# Fitting a nanobody to the helix and strand of sporulation protein S

A helix faced with alanine and glycine gives a binder little to grip, while an exposed strand asks for precisely aligned backbone hydrogen bonds. This site on Stage V sporulation protein S, from Desulfitobacteriaceae, posed both problems side by side. Every structure and binding outcome here was computed rather than measured.

Target sequence: MENNSIGRKVTLKVGGNTNPIALKAAIAGHLSYGGNTVLLDCIGVAPNYIATKAIILLRGHLSTVGKNLEAYPIFHEVMVDNPTDSPVKTGIRWILDLR

Starting nanobody: QVQLQESGGGLVQPGGSLRLSCAASGSIFRIILMGWYRQVPGKERELVATISPGDIEGFADSARGRFTISRGNAKNTVYLQMNNLKPEDTAVYYCWSLRLGGGLTETWGQGTQVTVSS

The two are predicted to dock like this:
């Protein structure tokens, strides 16, 4: 099975009601096929908790097959069409790669 | 084996819309991703959008904001709604699936041509 999608990034939407097991599966699919970097965009508490849970579950699975999930968060600011003088909604983007 | 049947391609003017459909059949029990790639002649296939169990949507940067992906009532049918189409969206669009059994198995559709021109 050959992989033609070297160095690609895929952004996954994480909502407040996203199922963590389903999110784990989506991340795994994208990381396993194509060697993609997976980005999780999370605004607010619930999406971040869901992303963290999915990452932890995936790290557990990958360790059983000798693979390391690299995951780190960065601030990711979203500009809101203006209702206020402070226009920025601060989210977290999780950056996921296999090592 | 999985078979994928695409439909919905065609000729459309800039700014127009098309809806692509893909129906999966056969051994579909363990499909973990379905979605769309596209290919311009002379270039590698590029990811457009995916959808997974729990309806987790993934998008390449080129598709975000203009395209949406959804699953039909039958769960084995996936739709790509393409809005505000531009000439650079001209490509062959392939339905794609990834199945997890004893390993990962991908299946490609035959492709459907999308042409955006005046």
């Amino acid at each position: 099975m050959e992989n033609n999608s070297i160095g690609r990034k895929v952004t996954l939407k994480v909502g407040g009601n996203t199922n963590p097991i389903a999110l784990k599966a989506a991340i795994a699919g994208h990381l396993s096929y194509g060697g993609n970097t997976v980005l999780l965009d999370c605004i607010g508490v619930a999406p971040n908790y869901i992303a963290t849970k999915a990452i932890i579950l995936l790290r557990g699975h990958l360790s059983t097959v000798g693979k390391n999930l690299e995951a780190y968060p960065i601030f990711h600011e979203v500009m809101v069409d203006n209702p206020t003088d402070s226009p920025v909604k601060t989210g977290i983007r999780w950056i996921l790669d296999l090592r | 084996q999985v078979q994928l049947q695409e439909s919905g391609g065609g000729l459309v003017q800039p700014g127009g819309s098309l809806r692509l459909s893909c129906a999966a059949s056969g051994s579909i029990f363990r499909i973990i991703l379905m979605g769309w790639y596209r290919q311009v002649p002379g270039k590698e296939r590029e990811l457009v959008a995916t959808i997974s169990p729990g309806d987790i949507e993934g998008f390449a940067d080129s598709a975000r904001g203009r395209f949406t992906i959804s699953r039909g009532n039958a769960k084995n049918t996936v739709y790509l709604q393409m809005n505000n189409l531009k000439p650079e969206d001209t490509a062959v669009y392939y339905c794609w699936s990834l199945r997890l059994g004893g390993g990962l198995t991908e299946t490609w559709g035959q492709g459907t041509q999308v042409t955006v021109s005046s």

Numbering runs sequentially along each chain rather than by an antibody scheme, and residues belong to the binder unless marked as the target's. Each mutant was made from the working design, the best one so far.

## CDR2 and the helix face

The first mutant changed Ser52, which grazed target Ala26, to Asp. Predicted affinity went down, and the model found no reliable placement for the binder. A carboxylate may have been costly to strip of water beside this nonpolar patch.

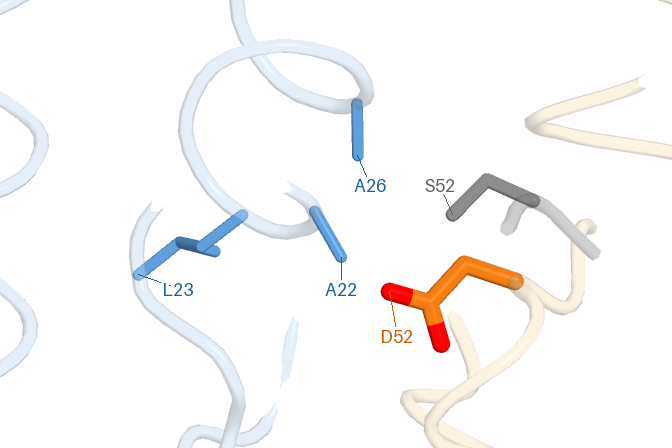
Ser52 to Asp near target Ala22, Leu23 and Ala26, with the old side chain gray, the new one orange and target residues blue. Dashes in these pictures mark polar contacts in a single prediction; the text follows the consensus of the predictions, so the two can differ.

Next came Ile56 to Met, Phe59 to Trp and Trp96 to Gly. Ile56 had nestled among target Leu12, Thr18, Ala22, Leu23 and Ala26, Phe59 had shared a backbone hydrogen bond with target Thr11, and Trp96 had leaned on target Tyr33. This binder was a weaker predicted hit than the working design. Its pose was uncertain, though losing the Trp96 ring was one plausible cost.

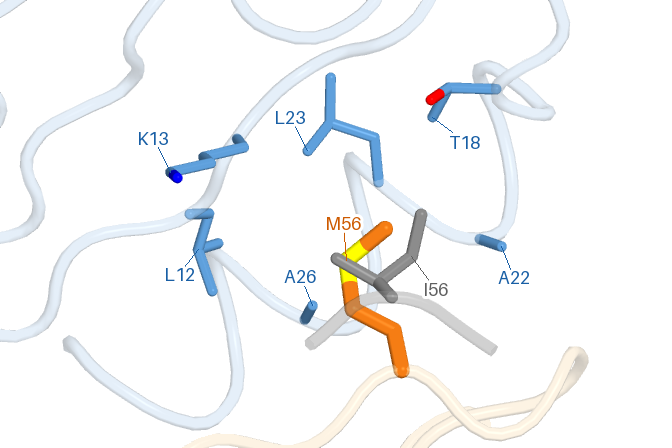
Ile56 to Met among target Leu12, Ala22, Leu23 and Ala26.

Ser52 to Thr and Gly54 to Ala enlarged residues that skimmed target Ala26 and Ala22, respectively, while Leu104 to Ile reshaped a contact with target Ser32. In this variant, the modelled hold on the target was weaker. No dependable pose emerged, but the added methyl groups may have crowded the helix.

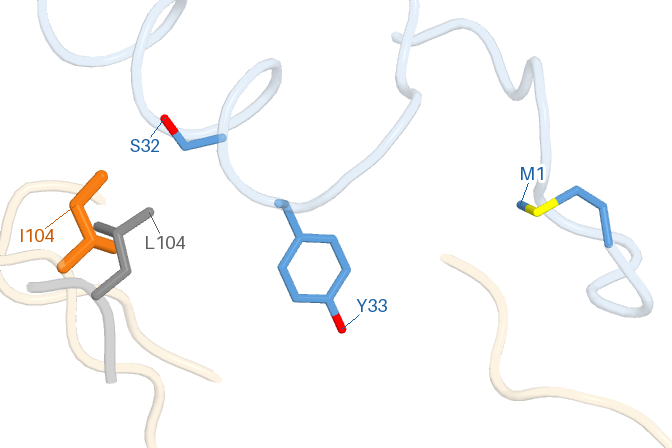
Leu104 to Ile near target Ser32 and Tyr33.

## CDR3 around target Tyr33

Arg99 to Thr was paired with Glu106 to Ala. Arg99 had no lasting target contact, whereas Glu106 lay against target Tyr33 and hydrogen-bonded to it. Predicted affinity rose sharply, and both edits entered the working design. Ala106 still touched the ring without the hydrogen bond, and Thr99 made no steady contact. Perhaps the bond had not repaid the cost of partly burying a charge, though either edit could have driven the gain.

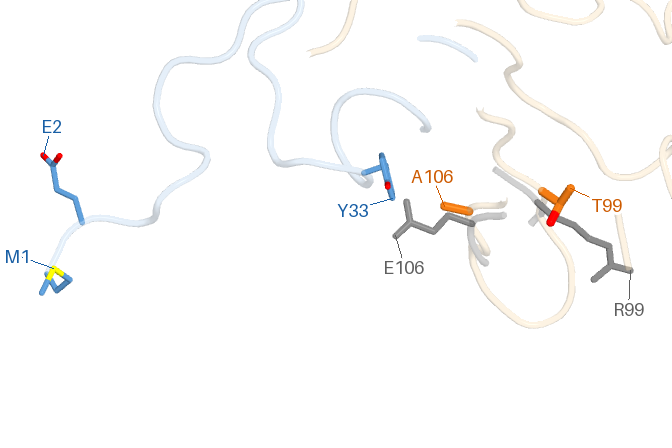
Glu106 to Ala and Arg99 to Thr, with target Met1, Glu2 and Tyr33.

Leu100 to Ala trimmed a residue with no regular partner on the target. The binder was a stronger predicted hit, and the edit was kept. Ala100 found no partner either, but over in CDR2, Glu57 now rested against target Lys13. The effect may have been indirect, since local contacts did not explain it.

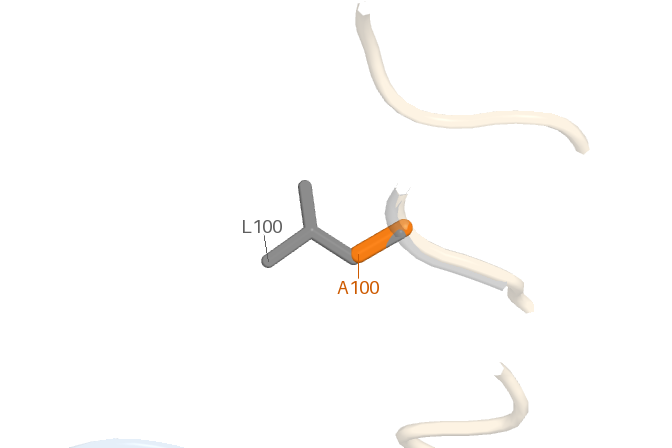
Leu100 to Ala, with no target residue close enough to draw.

## The three loops along the helix

One mutant combined Leu33 to Phe, Phe59 to Leu and Leu104 to Asn. In CDR1, Leu33 had covered target Gly29 and His30, while Phe59 met target Thr11 and Lys13, and Leu104 met target Ser32. The modelled hold was far weaker. Without a trustworthy pose, the blame could not be divided.

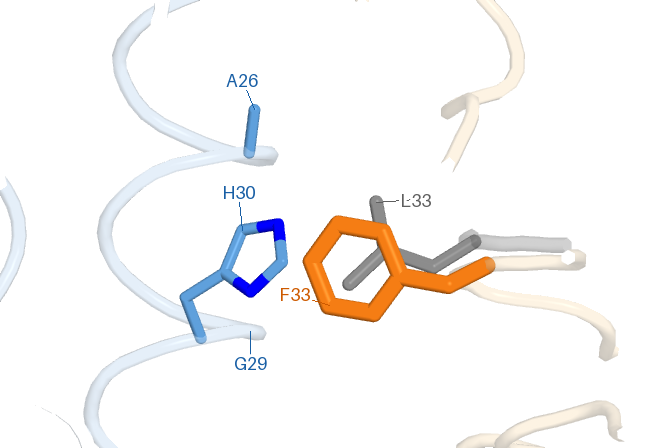
Leu33 to Phe beside target Ala26, Gly29 and His30.

Leu33 to Phe was then made alone, at the same contact with target Gly29 and His30. Predicted affinity fell steeply. The ring touched both residues and reached target Ala26 as well, so more contact did not mean a better fit. It was probably too bulky to let neighboring residues settle.

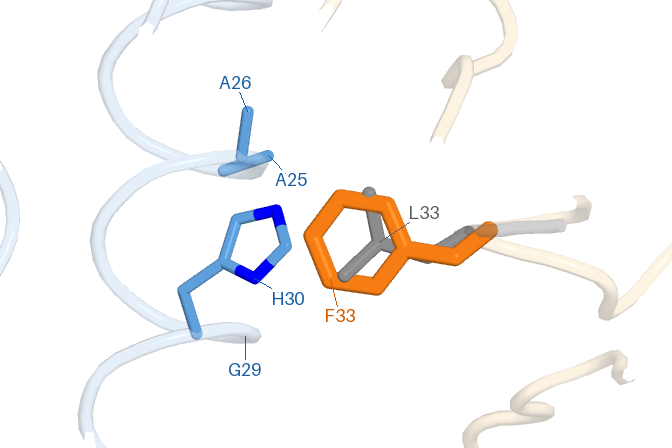
Leu33 to Phe with target Ala25, Ala26, Gly29 and His30.

Ser52 to His and Ala106 to Asp replaced small residues beside target Ala26 and Tyr33, respectively. This binder was a much weaker predicted hit. His52 pressed against target Ala22, Ala25 and Ala26, and Asp106 restored a hydrogen bond to target Tyr33. Crowding at the helix, the return of an acid, or both could have outweighed those contacts.

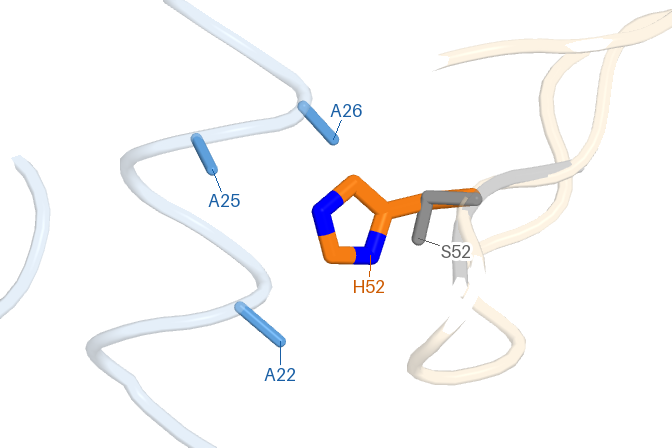
Ser52 to His against target Ala22, Ala25 and Ala26.

Leu98 to Phe came with Leu104 to Ile. Leu98 had bridged target Gly29 and Tyr33, and Leu104 had touched target Ser32. The computed hold weakened greatly. Phe98 kept its partners and added target Ser32, while Ile104 lost steady contact, suggesting that the ring may have displaced its neighbor.

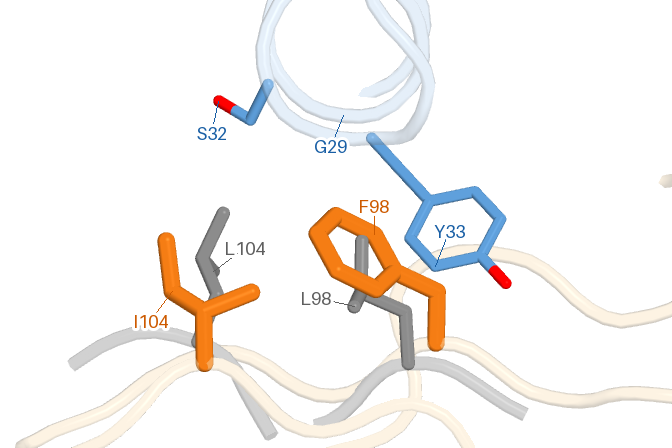
Leu98 to Phe and Leu104 to Ile by target Gly29, Ser32 and Tyr33.

## CDR2 at the strand edge

Gly58 to Arg, Phe59 to Ser and Leu98 to Asn were tried together. Gly58 had brushed target Val10, Thr11 and Leu12, Phe59 had paired with that strand, and Leu98 had met target Gly29 and Tyr33. Predicted affinity dropped sharply, with no convincing pose. Strand crowding and lost hydrophobic packing were both plausible causes.

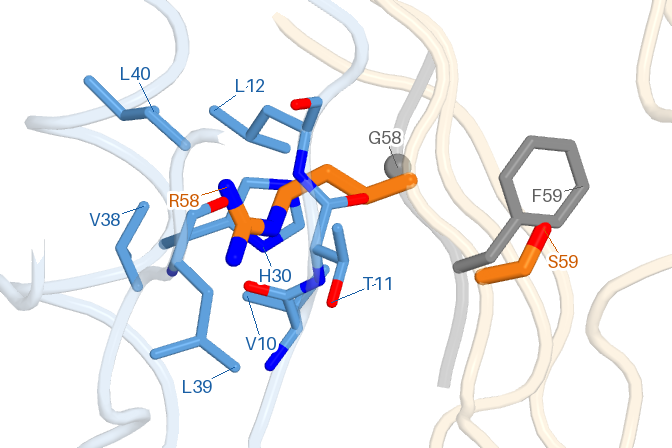
Gly58 to Arg and Phe59 to Ser, overlaid on the earlier pose near target Val10, Thr11 and Leu12.

Leu33 to Met and Gly58 to Lys altered the contact with target Gly29 and His30 and the close approach to the strand. The binder was a far weaker predicted hit and could not be placed reliably. There may have been no room for lysine where glycine had sat.

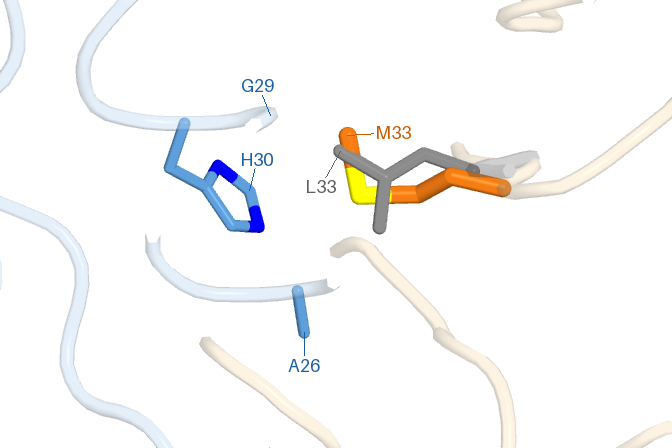
Leu33 to Met, overlaid on the earlier pose near target Ala26, Gly29 and His30.

Gly58 to Arg, beside the strand, returned with Leu104 to Arg, beside target Ser32. The modelled hold was much weaker and the pose unresolved. Bulk at position 58 was again a suspect, as was added positive charge near a strand rich in basic residues.

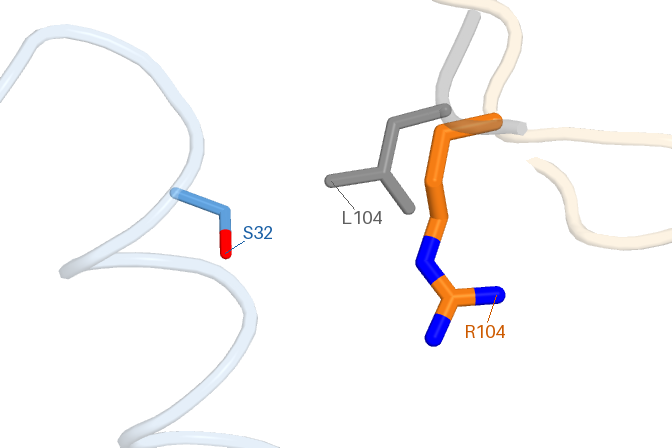
Leu104 to Arg, overlaid on the earlier pose near target Ser32.

Another mutant carried Ile56 to Leu, Glu57 to Tyr and Leu98 to Phe. Ile56 had sat between helix and strand, Glu57 had made a backbone hydrogen bond and a salt bridge with target Lys13, and Leu98 had touched target Gly29 and Tyr33. Predicted affinity plunged, leaving no secure pose. Tyrosine could not supply the salt bridge, although the other edits may also have hurt.

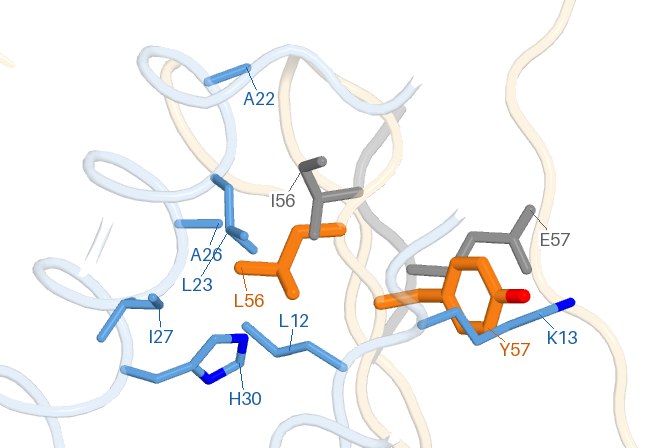
Ile56 to Leu and Glu57 to Tyr, overlaid on the earlier pose near target Leu12, Lys13 and Leu23.

Ile56 to Pro changed only the residue lodged among target Leu12, Ala22, Leu23 and Ala26. This binder was a much weaker predicted hit, with no settled placement. Proline probably filled the patch poorly and may have distorted the backbone beside Glu57.

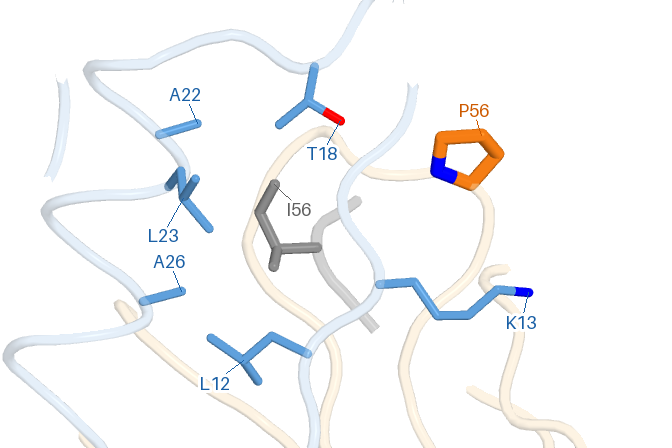
Ile56 to Pro, overlaid on the earlier pose among target Leu12, Ala22, Leu23 and Ala26.

Thr50 to Leu accompanied Gly58 to Met and Phe59 to Leu. Thr50 had touched and hydrogen-bonded to target His30, while the other two lined the strand. The computed hold was far weaker and the geometry uncertain. Losing the threonine hydroxyl or obstructing the strand could each have contributed.

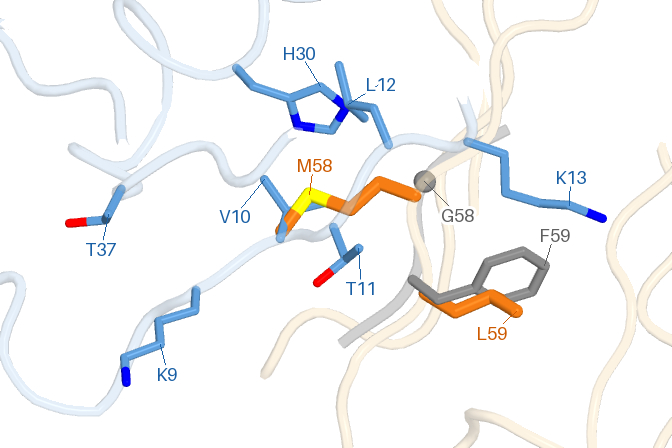
Gly58 to Met and Phe59 to Leu, overlaid on the earlier pose along target Val10 to Lys13.

Phe59 to Tyr, Leu104 to Val and Thr105 to Arg followed. Phe59 had engaged target Thr11 and Lys13, Leu104 had met target Ser32, and Thr105 had no stable contact. Predicted affinity went up, and all three edits were carried forward. Tyr59 kept the backbone bond to target Thr11 but no longer lay against target Lys13, Val104 only grazed target Ser32, and Arg105 gained no steady partner. These contacts did not explain the improvement.

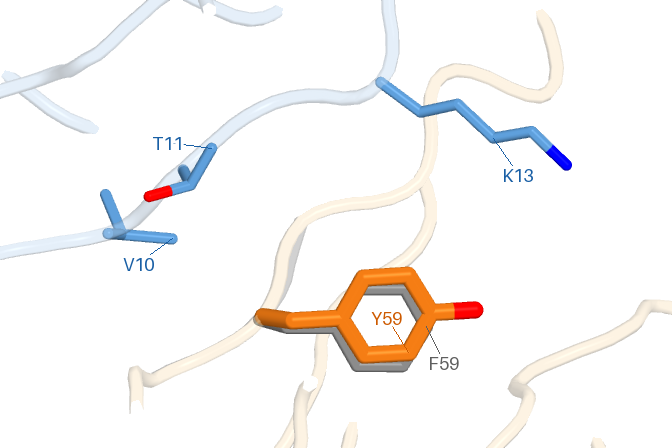
Phe59 to Tyr near target Val10, Thr11 and Lys13.

## The nonpolar contacts across the helix

Ile56 to Ala and Leu98 to Ile changed the contacts with the patch around target Leu23 and with target Tyr33, respectively. The binder was a far weaker predicted hit than the working design and lacked a credible pose. Alanine may have left a gap where isoleucine had fitted.

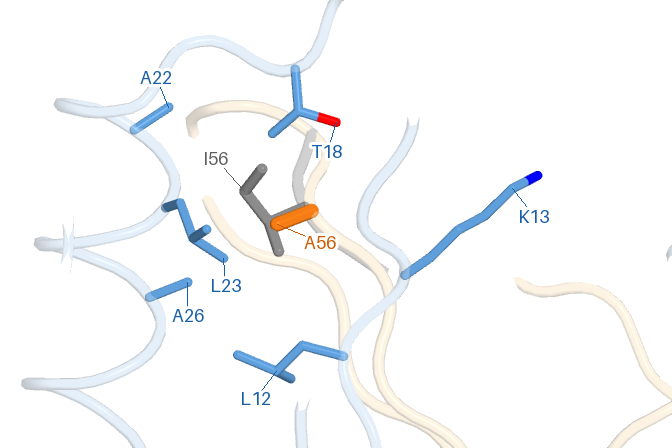
Ile56 to Ala, overlaid on the earlier pose among target Leu12, Ala22, Leu23 and Ala26.

Ser52 to Phe, Gly54 to Arg and Ile56 to Leu all affected residues facing the stretch from target Ala22 to Ala26. The modelled hold weakened greatly, and no clear pose remained. Two large side chains may have held the loop away from the helix.

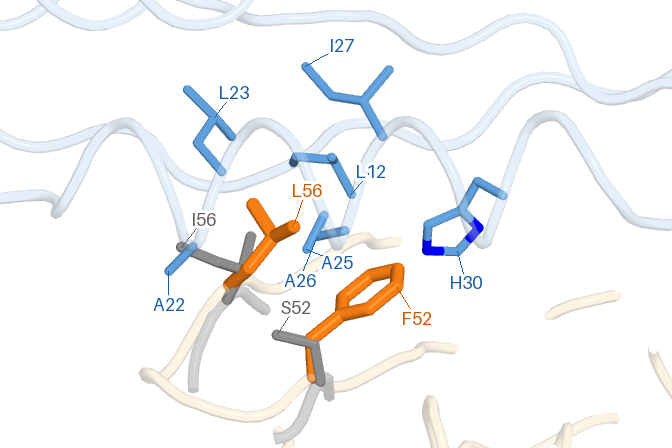
Ile56 to Leu and Ser52 to Phe, overlaid on the earlier pose near target Ala22, Leu23 and Ala26.

Leu33 to Met, Tyr59 to Asn and Leu98 to Gln spanned the site. Leu33 had covered target Gly29 and His30, Tyr59 had bonded to target Thr11, and Leu98 had touched target Tyr33. Predicted affinity fell steeply, and the pose was doubtful. The polar replacements may have given up useful hydrophobic packing.

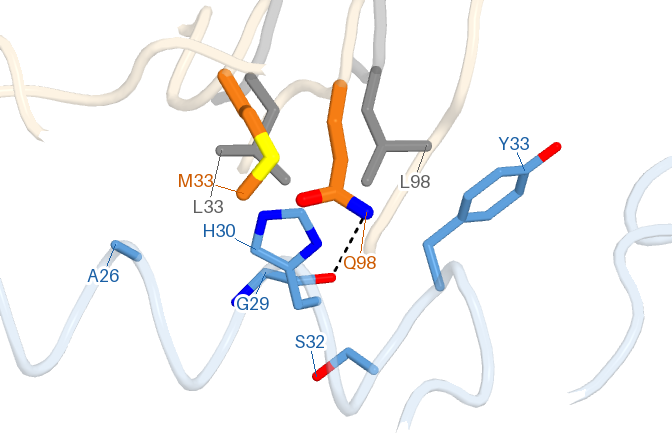
Leu33 to Met and Leu98 to Gln near target Gly29, His30 and Tyr33.

## The interface as a whole

The best design carried Phe59 to Tyr, Arg99 to Thr, Leu100 to Ala, Leu104 to Val, Thr105 to Arg and Glu106 to Ala. Its predicted binding was far better than the starting nanobody's, and its interface was modelled with confidence.

Final sequence: QVQLQESGGGLVQPGGSLRLSCAASGSIFRIILMGWYRQVPGKERELVATISPGDIEGYADSARGRFTISRGNAKNTVYLQMNNLKPEDTAVYYCWSLTAGGGVRATWGQGTQVTVSS

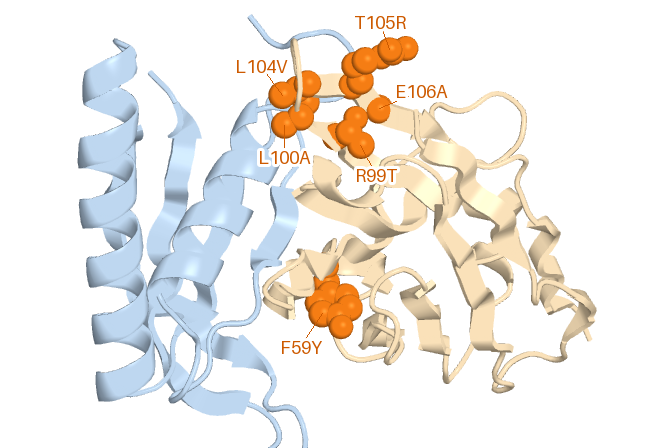
The final complex, with the target pale blue, the binder pale orange and side chains that differ from the start as orange spheres.

Along the strand, the predictions favored backbone pairing from Glu57 and Tyr59 to target Lys13 and Thr11, with an acid at 57 for the salt bridge and an aromatic ring at 59. The framework extended this surface: Arg45 hydrogen-bonded to target Arg8, Leu47 lay against target Arg8 and Val10, and Arg64 formed a salt bridge with target Asp41 despite the nearby like charge of target Arg93.

On the helix, they favored medium-sized aliphatic residues, Ile56 and Leu33, with Thr50 hydrogen-bonding to target His30. Trp96, Leu98 and Ala106 gave target Tyr33 nonpolar surroundings, and alanine was preferred to leucine at position 100, away from direct contact.

The clearest things to avoid were phenylalanine at 33 and proline at 56, each tested alone. Combined edits also argued, less directly, against enlarging Ser52, Gly54 or Gly58, replacing Leu98, or putting an acid at 106. Overall, the predictions favored keeping small residues where the chains run close and preserving the strand pairing over adding bulk to make more contacts.